# Variants of a minibinder against pseudouridine synthase A

The starting design was a 64-residue minibinder whose two helices, joined by a loop, lay against ribosomal small subunit pseudouridine synthase A of Escherichia coli. All structures and binding outcomes described here were computed rather than measured.

Target sequence: MRLDKFIAQQLGVSRAIAGREIRGNRVTVDGEIVRNAAFKLLPEHDVAYDGNPLAQQHGPRYFMLNKPQGYVCSTDDPDHPTVLYFLDEPVAWKLHAAGRLDIDTTGLVLMTDDGQWSHRITSPRHHCEKTYLVTLESPVADDTAEQFAKGVQLHNEKDLTKPAVLEVITPTQVRLTISEGRYHQVKRMFAAVGNHVVELHRERIGGITLDADLAPGEYRPLTEEEIASVV

Starting design: SEEERKRKVAAVVERAKRRKARYVRYYIRYKEIGKDEESVQLALHRAIMYALIIEDLQKQYLGL

Co-folded model of the target and the binder:
């Protein structure tokens, strides 16, 4: 890879700007200043910008993040901080959410640059299960579990929701597992049965469960077992 | 525990503070050397985003 392309990616700037930084003696390769924007960067080279190491990425990356309330999973929202700001990783702007959460929803977000892996999670054809911890305004009605198992009619939707599994924890706290990802689906499902979601927290995506001790804004790499669990 | 959770959120805040400081330095340096407006505004935007994250996490989880 050309050094100017690498620096542009790492800094999130144009290649023209990266070239100016390189010619300005701000870039070292293996501890030595390199002024050649066309320098051929090899995987073993140690690159630094203003003395700050820039790690070269090798292979796909997979992280879990405990998303706090008030952050978007979109990379193109100019008005809200994205979840990417929690990732202290090289070239983090290439990562995307495999299954977005709404701005006011908390919990498990999977961050990756592996598009095929991400597609297996997000594609409707794969029916990837997601489990949410839901806090309700009103006590859950006795027939809600049966209604969700049969499917409910959402406004402006042609088909009923797919079968979903409801576990009652307390009268106002339930765990809901769904196998599809319609727009605001969990909130709309409870609205369809006359309730209101106060808090929504995603605990699980398929075989991947959010660590109980992963704090809001913390993240970690997925294990090989977790990565492989996505079929 | 609540105390362990607060310590972990505090660590996320400290990381965001270091990131903010980095982009503030880039912003100042870029203006000083007359870099293009795109580079200047990107550094400023990133510093502002980290400032928002610091304030939000402190309020939301740390009682500040």
């Amino acid at each position: 890879m050309r050094l100017d392309k690498f620096i542009a990616q790492q800094l999130g700037v144009s290649r023209a700007i990266a070239g100016r930084e390189i010619r300005g003696n701000r870039v070292t390769v293996d501890g030595e200043i390199v002024r050649n924007a066309a320098f051929k960067l090899l995987p073993e080279h140690d690159v630094a910008y203003d003395g700050n190491p820039l790690a070269q990425q090798h292979g796909p990356r997979y992280f879990m993040l405990n998303k706090p309330q008030g952050y978007v999973c979109s990379t193109d929202d100019p008005d809200h901080p994205t979840v990417l700001y929690f990732l202290d990783e090289p070239v983090a702007w290439k990562l995307h959410a495999a299954g977005r959460l709404d701005i006011d929803t908390t919990g498990l977000v999977l961050m990756t640059d592996d598009g095929q892996w991400s597609h297996r999670i997000t594609s409707p054809r794969h029916h990837c299960e997601k489990t949410y911890l839901v806090t309700l305004e009103s006590p859950v009605a006795d027939d809600t579990a049966e209604q969700f198992a049969k499917g409910v009619q959402l406004h402006n939707e042609k088909d009923l929701t797919k079968p979903a599994v409801l576990e009652v924890i307390t009268p106002t706290q339930v765990r809901l597992t769904i196998s599809e990802g319609r727009y605001h689906q969990v909130k709309r499902m409870f609205a369809a049965v006359g309730n209101h979601v106060v808090e929504l927290h995603r605990e699980r995506i398929g075989g991947i469960t959010l660590d109980a001790d992963l704090a809001p804004g913390e993240y970690r790499p997925l294990t090989e077992e977790e990565i492989a669990s996505v079929v | 525990s609540e105390e362990e959770r607060k310590r972990k959120v505090a660590a996320v805040v400290e990381r965001a503070k270091r990131r903010k400081a980095r982009y503030v330095r880039y912003y100042i340096r870029y203006k000083e050397i007359g870099k293009d407006e795109e580079s200047v505004q990107l550094a400023l935007h990133r510093a502002i985003m980290y400032a928002l994250i610091i304030e939000d996490l402190q309020k939301q989880y740390l009682g500040l």

On the first helix, binder V12 packed against target F86, G217 and E218, flanked by salt bridges from binder K8 and R19 to target D213 and D88, respectively. The binder's loop met target I17, R20 and E21. On the second helix, binder M49, Y50, I53, L57 and Y61 covered a surface of rings formed by target P68, Y71, P81, Y85 and F86.

## K8D/D36M/Y61V

When K8D/D36M/Y61V was introduced, the predicted complex was far weaker. Binder K8 had formed a salt bridge with target D213, binder D36 had paired with target R20, and binder Y61 had rested on target P68 and P216. The candidate could not be placed reliably, so its new contacts were unknown. Charge repulsion, lost ion pairs and reduced packing could each have contributed.

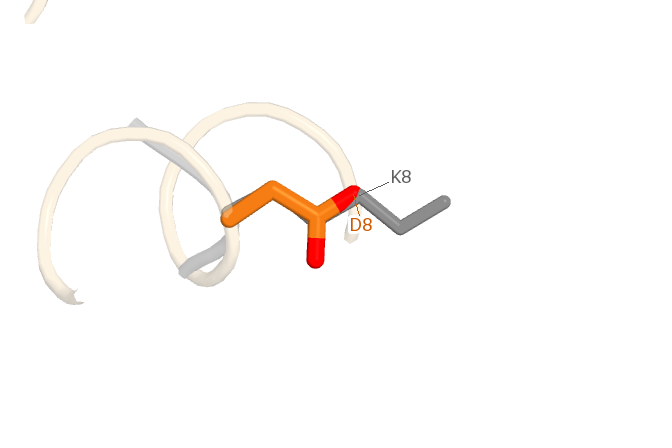
K8D with the old binder laid onto the new pose, the old side chain gray and the new orange; target residues, blue in other close-ups, are too distant to appear. The close-ups each come from a single predicted structure, whose polar contacts are dashed; the text counts only contacts that most of the models share.

## K35A

Next to the running best, still the starting design, the K35A variant was predicted to bind better. This loop residue gave up a salt bridge with target E21 and packed against target I17 instead. Binder Y26 and Y30 also gained packing on target L11 and V13, suggesting that the small side chain let this end of the binder settle more closely. K35A was carried forward.

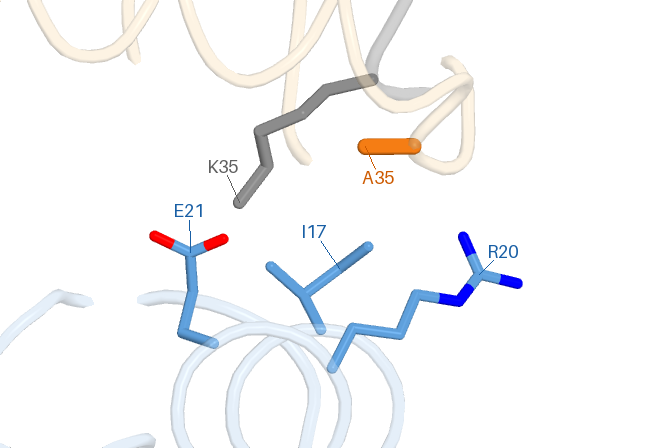
K35A beside target I17, R20 and E21.

## Y26W/H45I

The Y26W/H45I form performed on a par with the running best in the predictions. Binder W26 kept the tyrosine's contact with target L11 but lost that with Y49, while binder position 45 only grazed the target with either side chain. Neither mutation was retained.

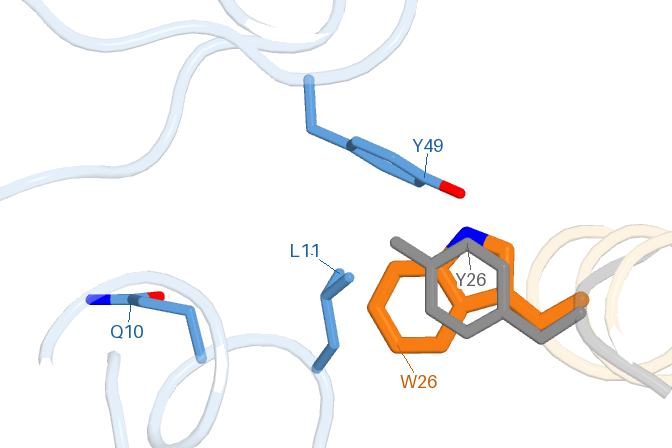
Y26W beside target Q10, L11 and Y49.

## V12K

With V12K, the modelled complex was far weaker. The valine had fitted against target F86, G217 and E218, and no dependable arrangement emerged with lysine. A long, charged side chain probably could not be accommodated against the aromatic ring and adjoining strand.

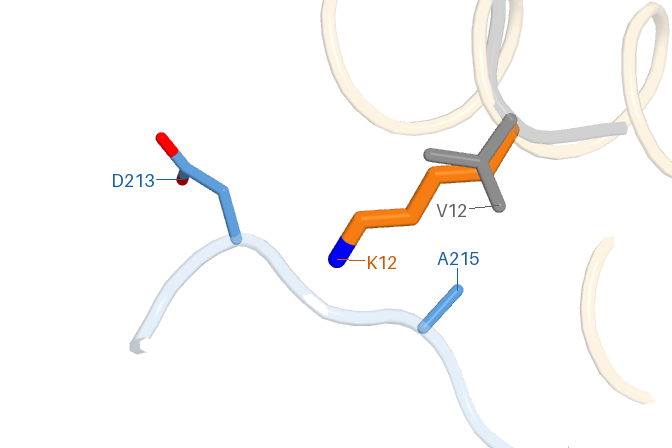
V12K near target D213 and A215, with the old binder laid onto the new pose.

## R29N

The R29N variant was predicted to bind about as well as the running best. Binder R29 had formed a salt bridge with target E21 while lying close to the positive target R26; asparagine hydrogen-bonded to both. Removing an attraction and a repulsion together may have left the balance unchanged, and arginine stayed.

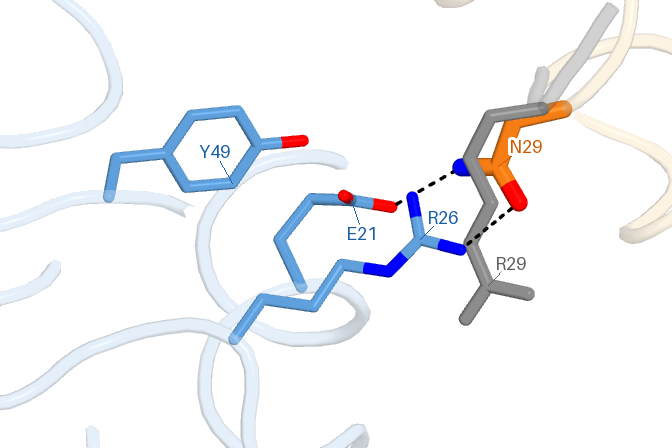
R29N beside target E21, R26 and Y49.

## R19Y/I53L

Against the target, the R19Y/I53L form was computed to perform on a level with the running best. Binder Y19 replaced the salt bridge to target D88 with a hydrogen bond. Binder L53 still packed against target Y71, Y85 and F86, although it lost P81. Both sites appeared tolerant, but the pair was not adopted.

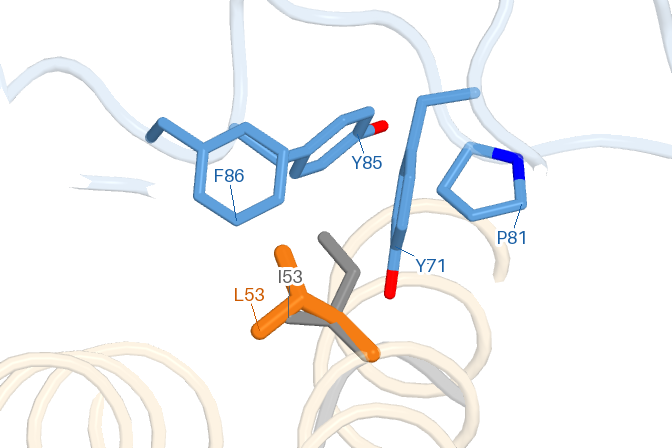
I53L among target Y71, P81, Y85 and F86.

## V12N

When V12N was introduced, the predicted complex was much weaker, and the binder had no trustworthy placement. Asparagine is uncharged and much nearer to valine in size than lysine is. Its failure therefore suggested that the site beside target F86 and G217 needed nonpolar character.

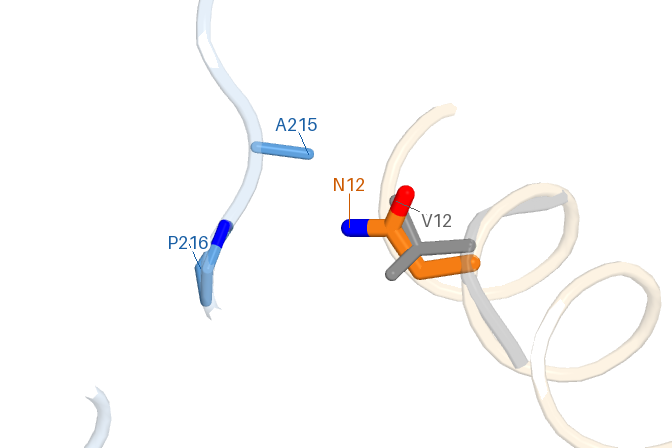
V12N near target A215 and P216, with the old binder laid onto the new pose.

## R19H/D56M

Next to the running best, the R19H/D56M variant was predicted to bind better. Binder H19 hydrogen-bonded to target D88 in place of the salt bridge. On the second helix, M56 lost the aspartate's hydrogen bond to target Y71 but packed against both G70 and Y71, and binder L52 gained contact with target P81. Methionine plausibly suited this largely nonpolar surface, although neither mutation was tested alone. Both were carried forward.

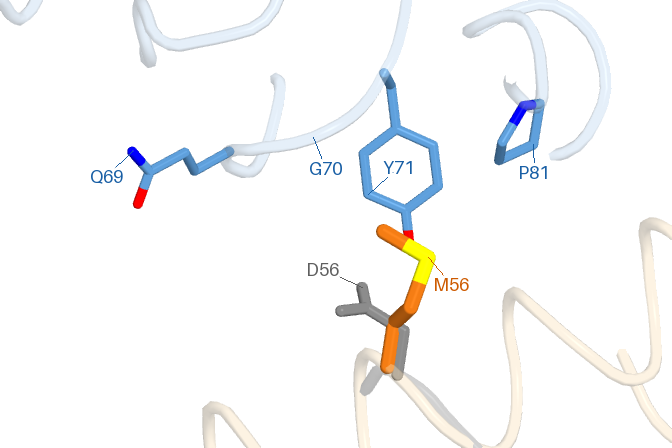
D56M beside target Q69, G70, Y71 and P81.

## V12N/M56R

The V12N/M56R form performed far worse than the running best in the predictions. It replaced the binder side chains that had packed around target F86 and Y71, and yielded no credible binding geometry. Because V12N alone had been very damaging, the result said little about arginine at position 56.

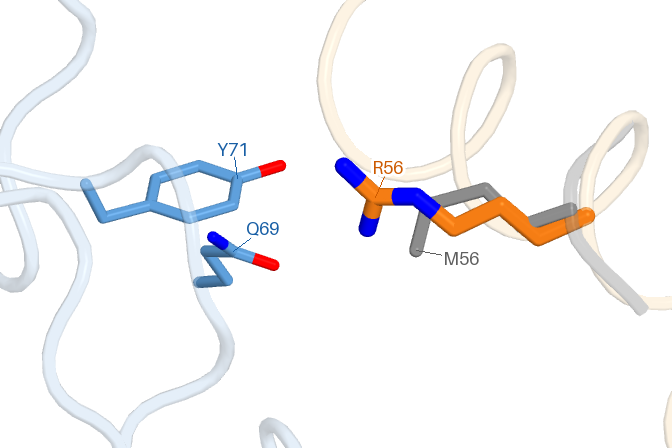
M56R near target Q69 and Y71, with the old binder laid onto the new pose.

## R29L

With R29L, the modelled complex was about as tight as before. Leucine only brushed target E21, R26 and Y49, giving up the arginine's salt bridge along with its unfavorable charge pairing. As with asparagine, these effects may have cancelled, and the running best stood.

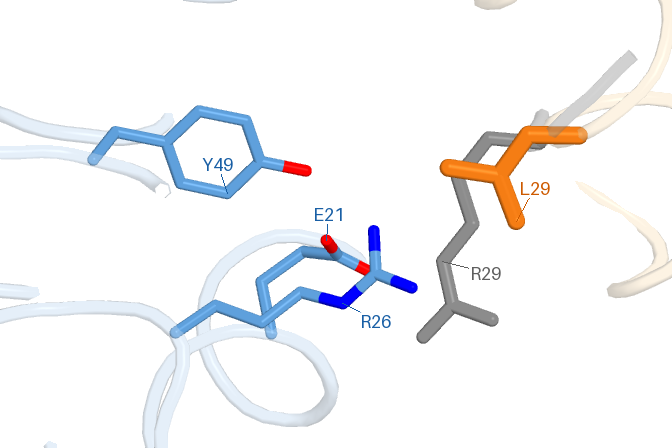
R29L beside target E21, R26 and Y49.

## I53H

The I53H variant and the running best were predicted to bind about equally well. Histidine kept the packing on target Y71, Y85 and F86, lost P81, and added hydrogen bonds to Y71 and the Y85 backbone. Those bonds may only have repaid the cost of burying a polar ring. The mutation was not kept.

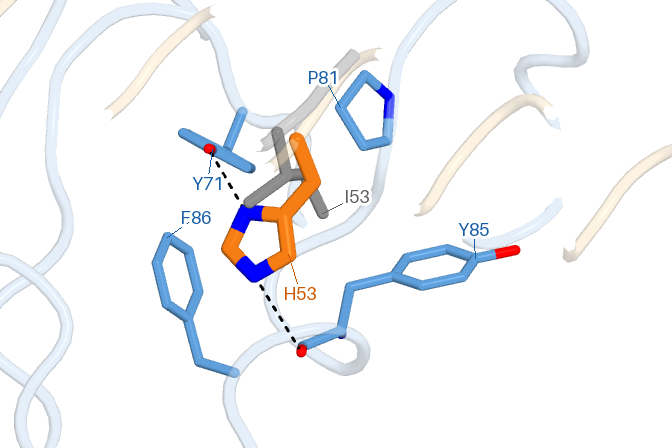
I53H among target Y71, P81, Y85 and F86.

## K8R/R29N/M56D

The K8R/R29N/M56D form was computed to perform on a par with the running best. Binder R8 added salt bridges to target D213 and E218, while binder N29 lost the pairing with target E21 and hydrogen-bonded through its backbone to target R26. Binder D56 regained its hydrogen bond to target Y71 but lost G70. Gains may have offset losses, or each change may have mattered little. None was retained.

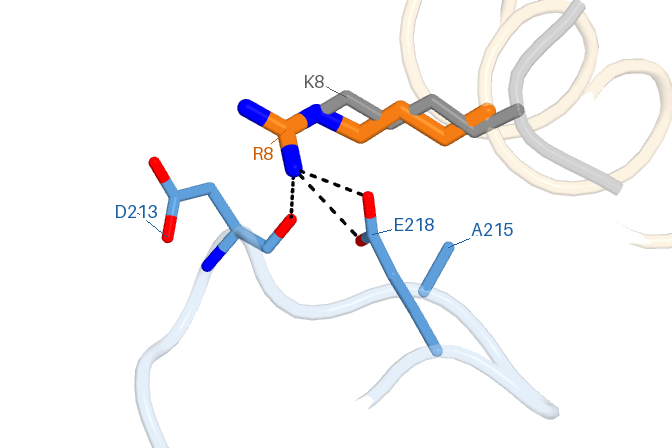
K8R beside target D213, A215 and E218.

## R29L/Y30F/I53V

When R29L/Y30F/I53V was introduced, the predicted complex was slightly tighter. Binder L29 packed against target Y49 instead of engaging E21 and R26, and binder F30 kept the tyrosine's contact with target V13. Binder V53 held target Y71, P81 and F86 but lost Y85, while binder L57 and I33 gained contacts with target F86 and E21, respectively. R29L alone had been neutral, and the small gain could not be assigned to any one mutation. All three were carried forward.

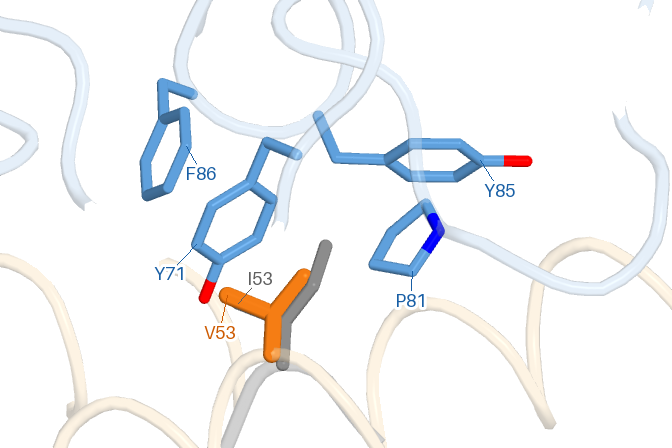
I53V among target Y71, P81, Y85 and F86.

## D36V/H45W/R46I

Next to the running best, the D36V/H45W/R46I variant was predicted to bind far worse. Binder D36 had only skimmed target S14 and I17, whereas binder H45 and R46 had rested on target P78 and Y85. No reliable complex was obtained. Crowding by tryptophan or loss of the arginine's reach was conceivable, but the contacts did not identify a cause.

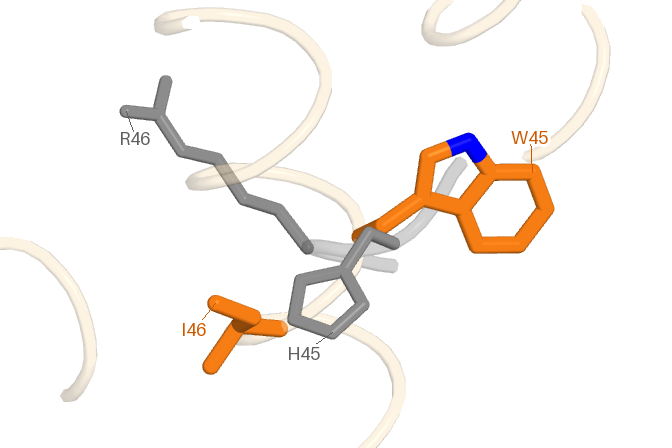
R46I and H45W with the old binder laid onto the new pose and no target residue near enough to draw.

## The final design and the target's preferences

The best design combined R19H/R29L/Y30F/K35A/I53V/D56M. It was predicted to bind far better than the start, with a confidently modelled interface.

Final design: SEEERKRKVAAVVERAKRHKARYVRYYILFKEIGADEESVQLALHRAIMYALVIEMLQKQYLGL

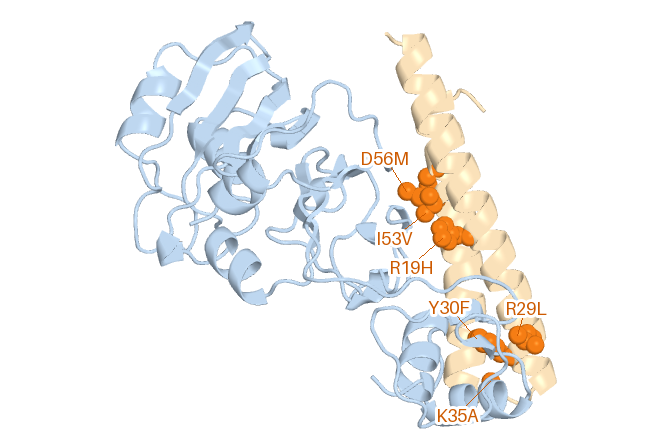
The whole final complex, with the target pale blue, the binder pale orange and side chains that differ from the start as orange spheres.

The predictions favored a compact nonpolar residue, valine, at binder position 12 against target F86 and G217. They also favored a hydrophobic second helix, with binder M49, Y50, V53, M56, L57 and Y61 covering the target's prolines and aromatic rings. Around this core, favored designs had a basic residue at binder position 8 near target D213, a hydrogen-bond donor at 19 for target D88, and alanine at 35 against target I17. Binder positions 29 and 53 accepted varied chemistry.

The clearest thing to avoid was a polar or charged residue at binder position 12. K8D/D36M/Y61V and D36V/H45W/R46I were also strongly disfavored as combinations; both removed binder D36, but its individual role remained unresolved.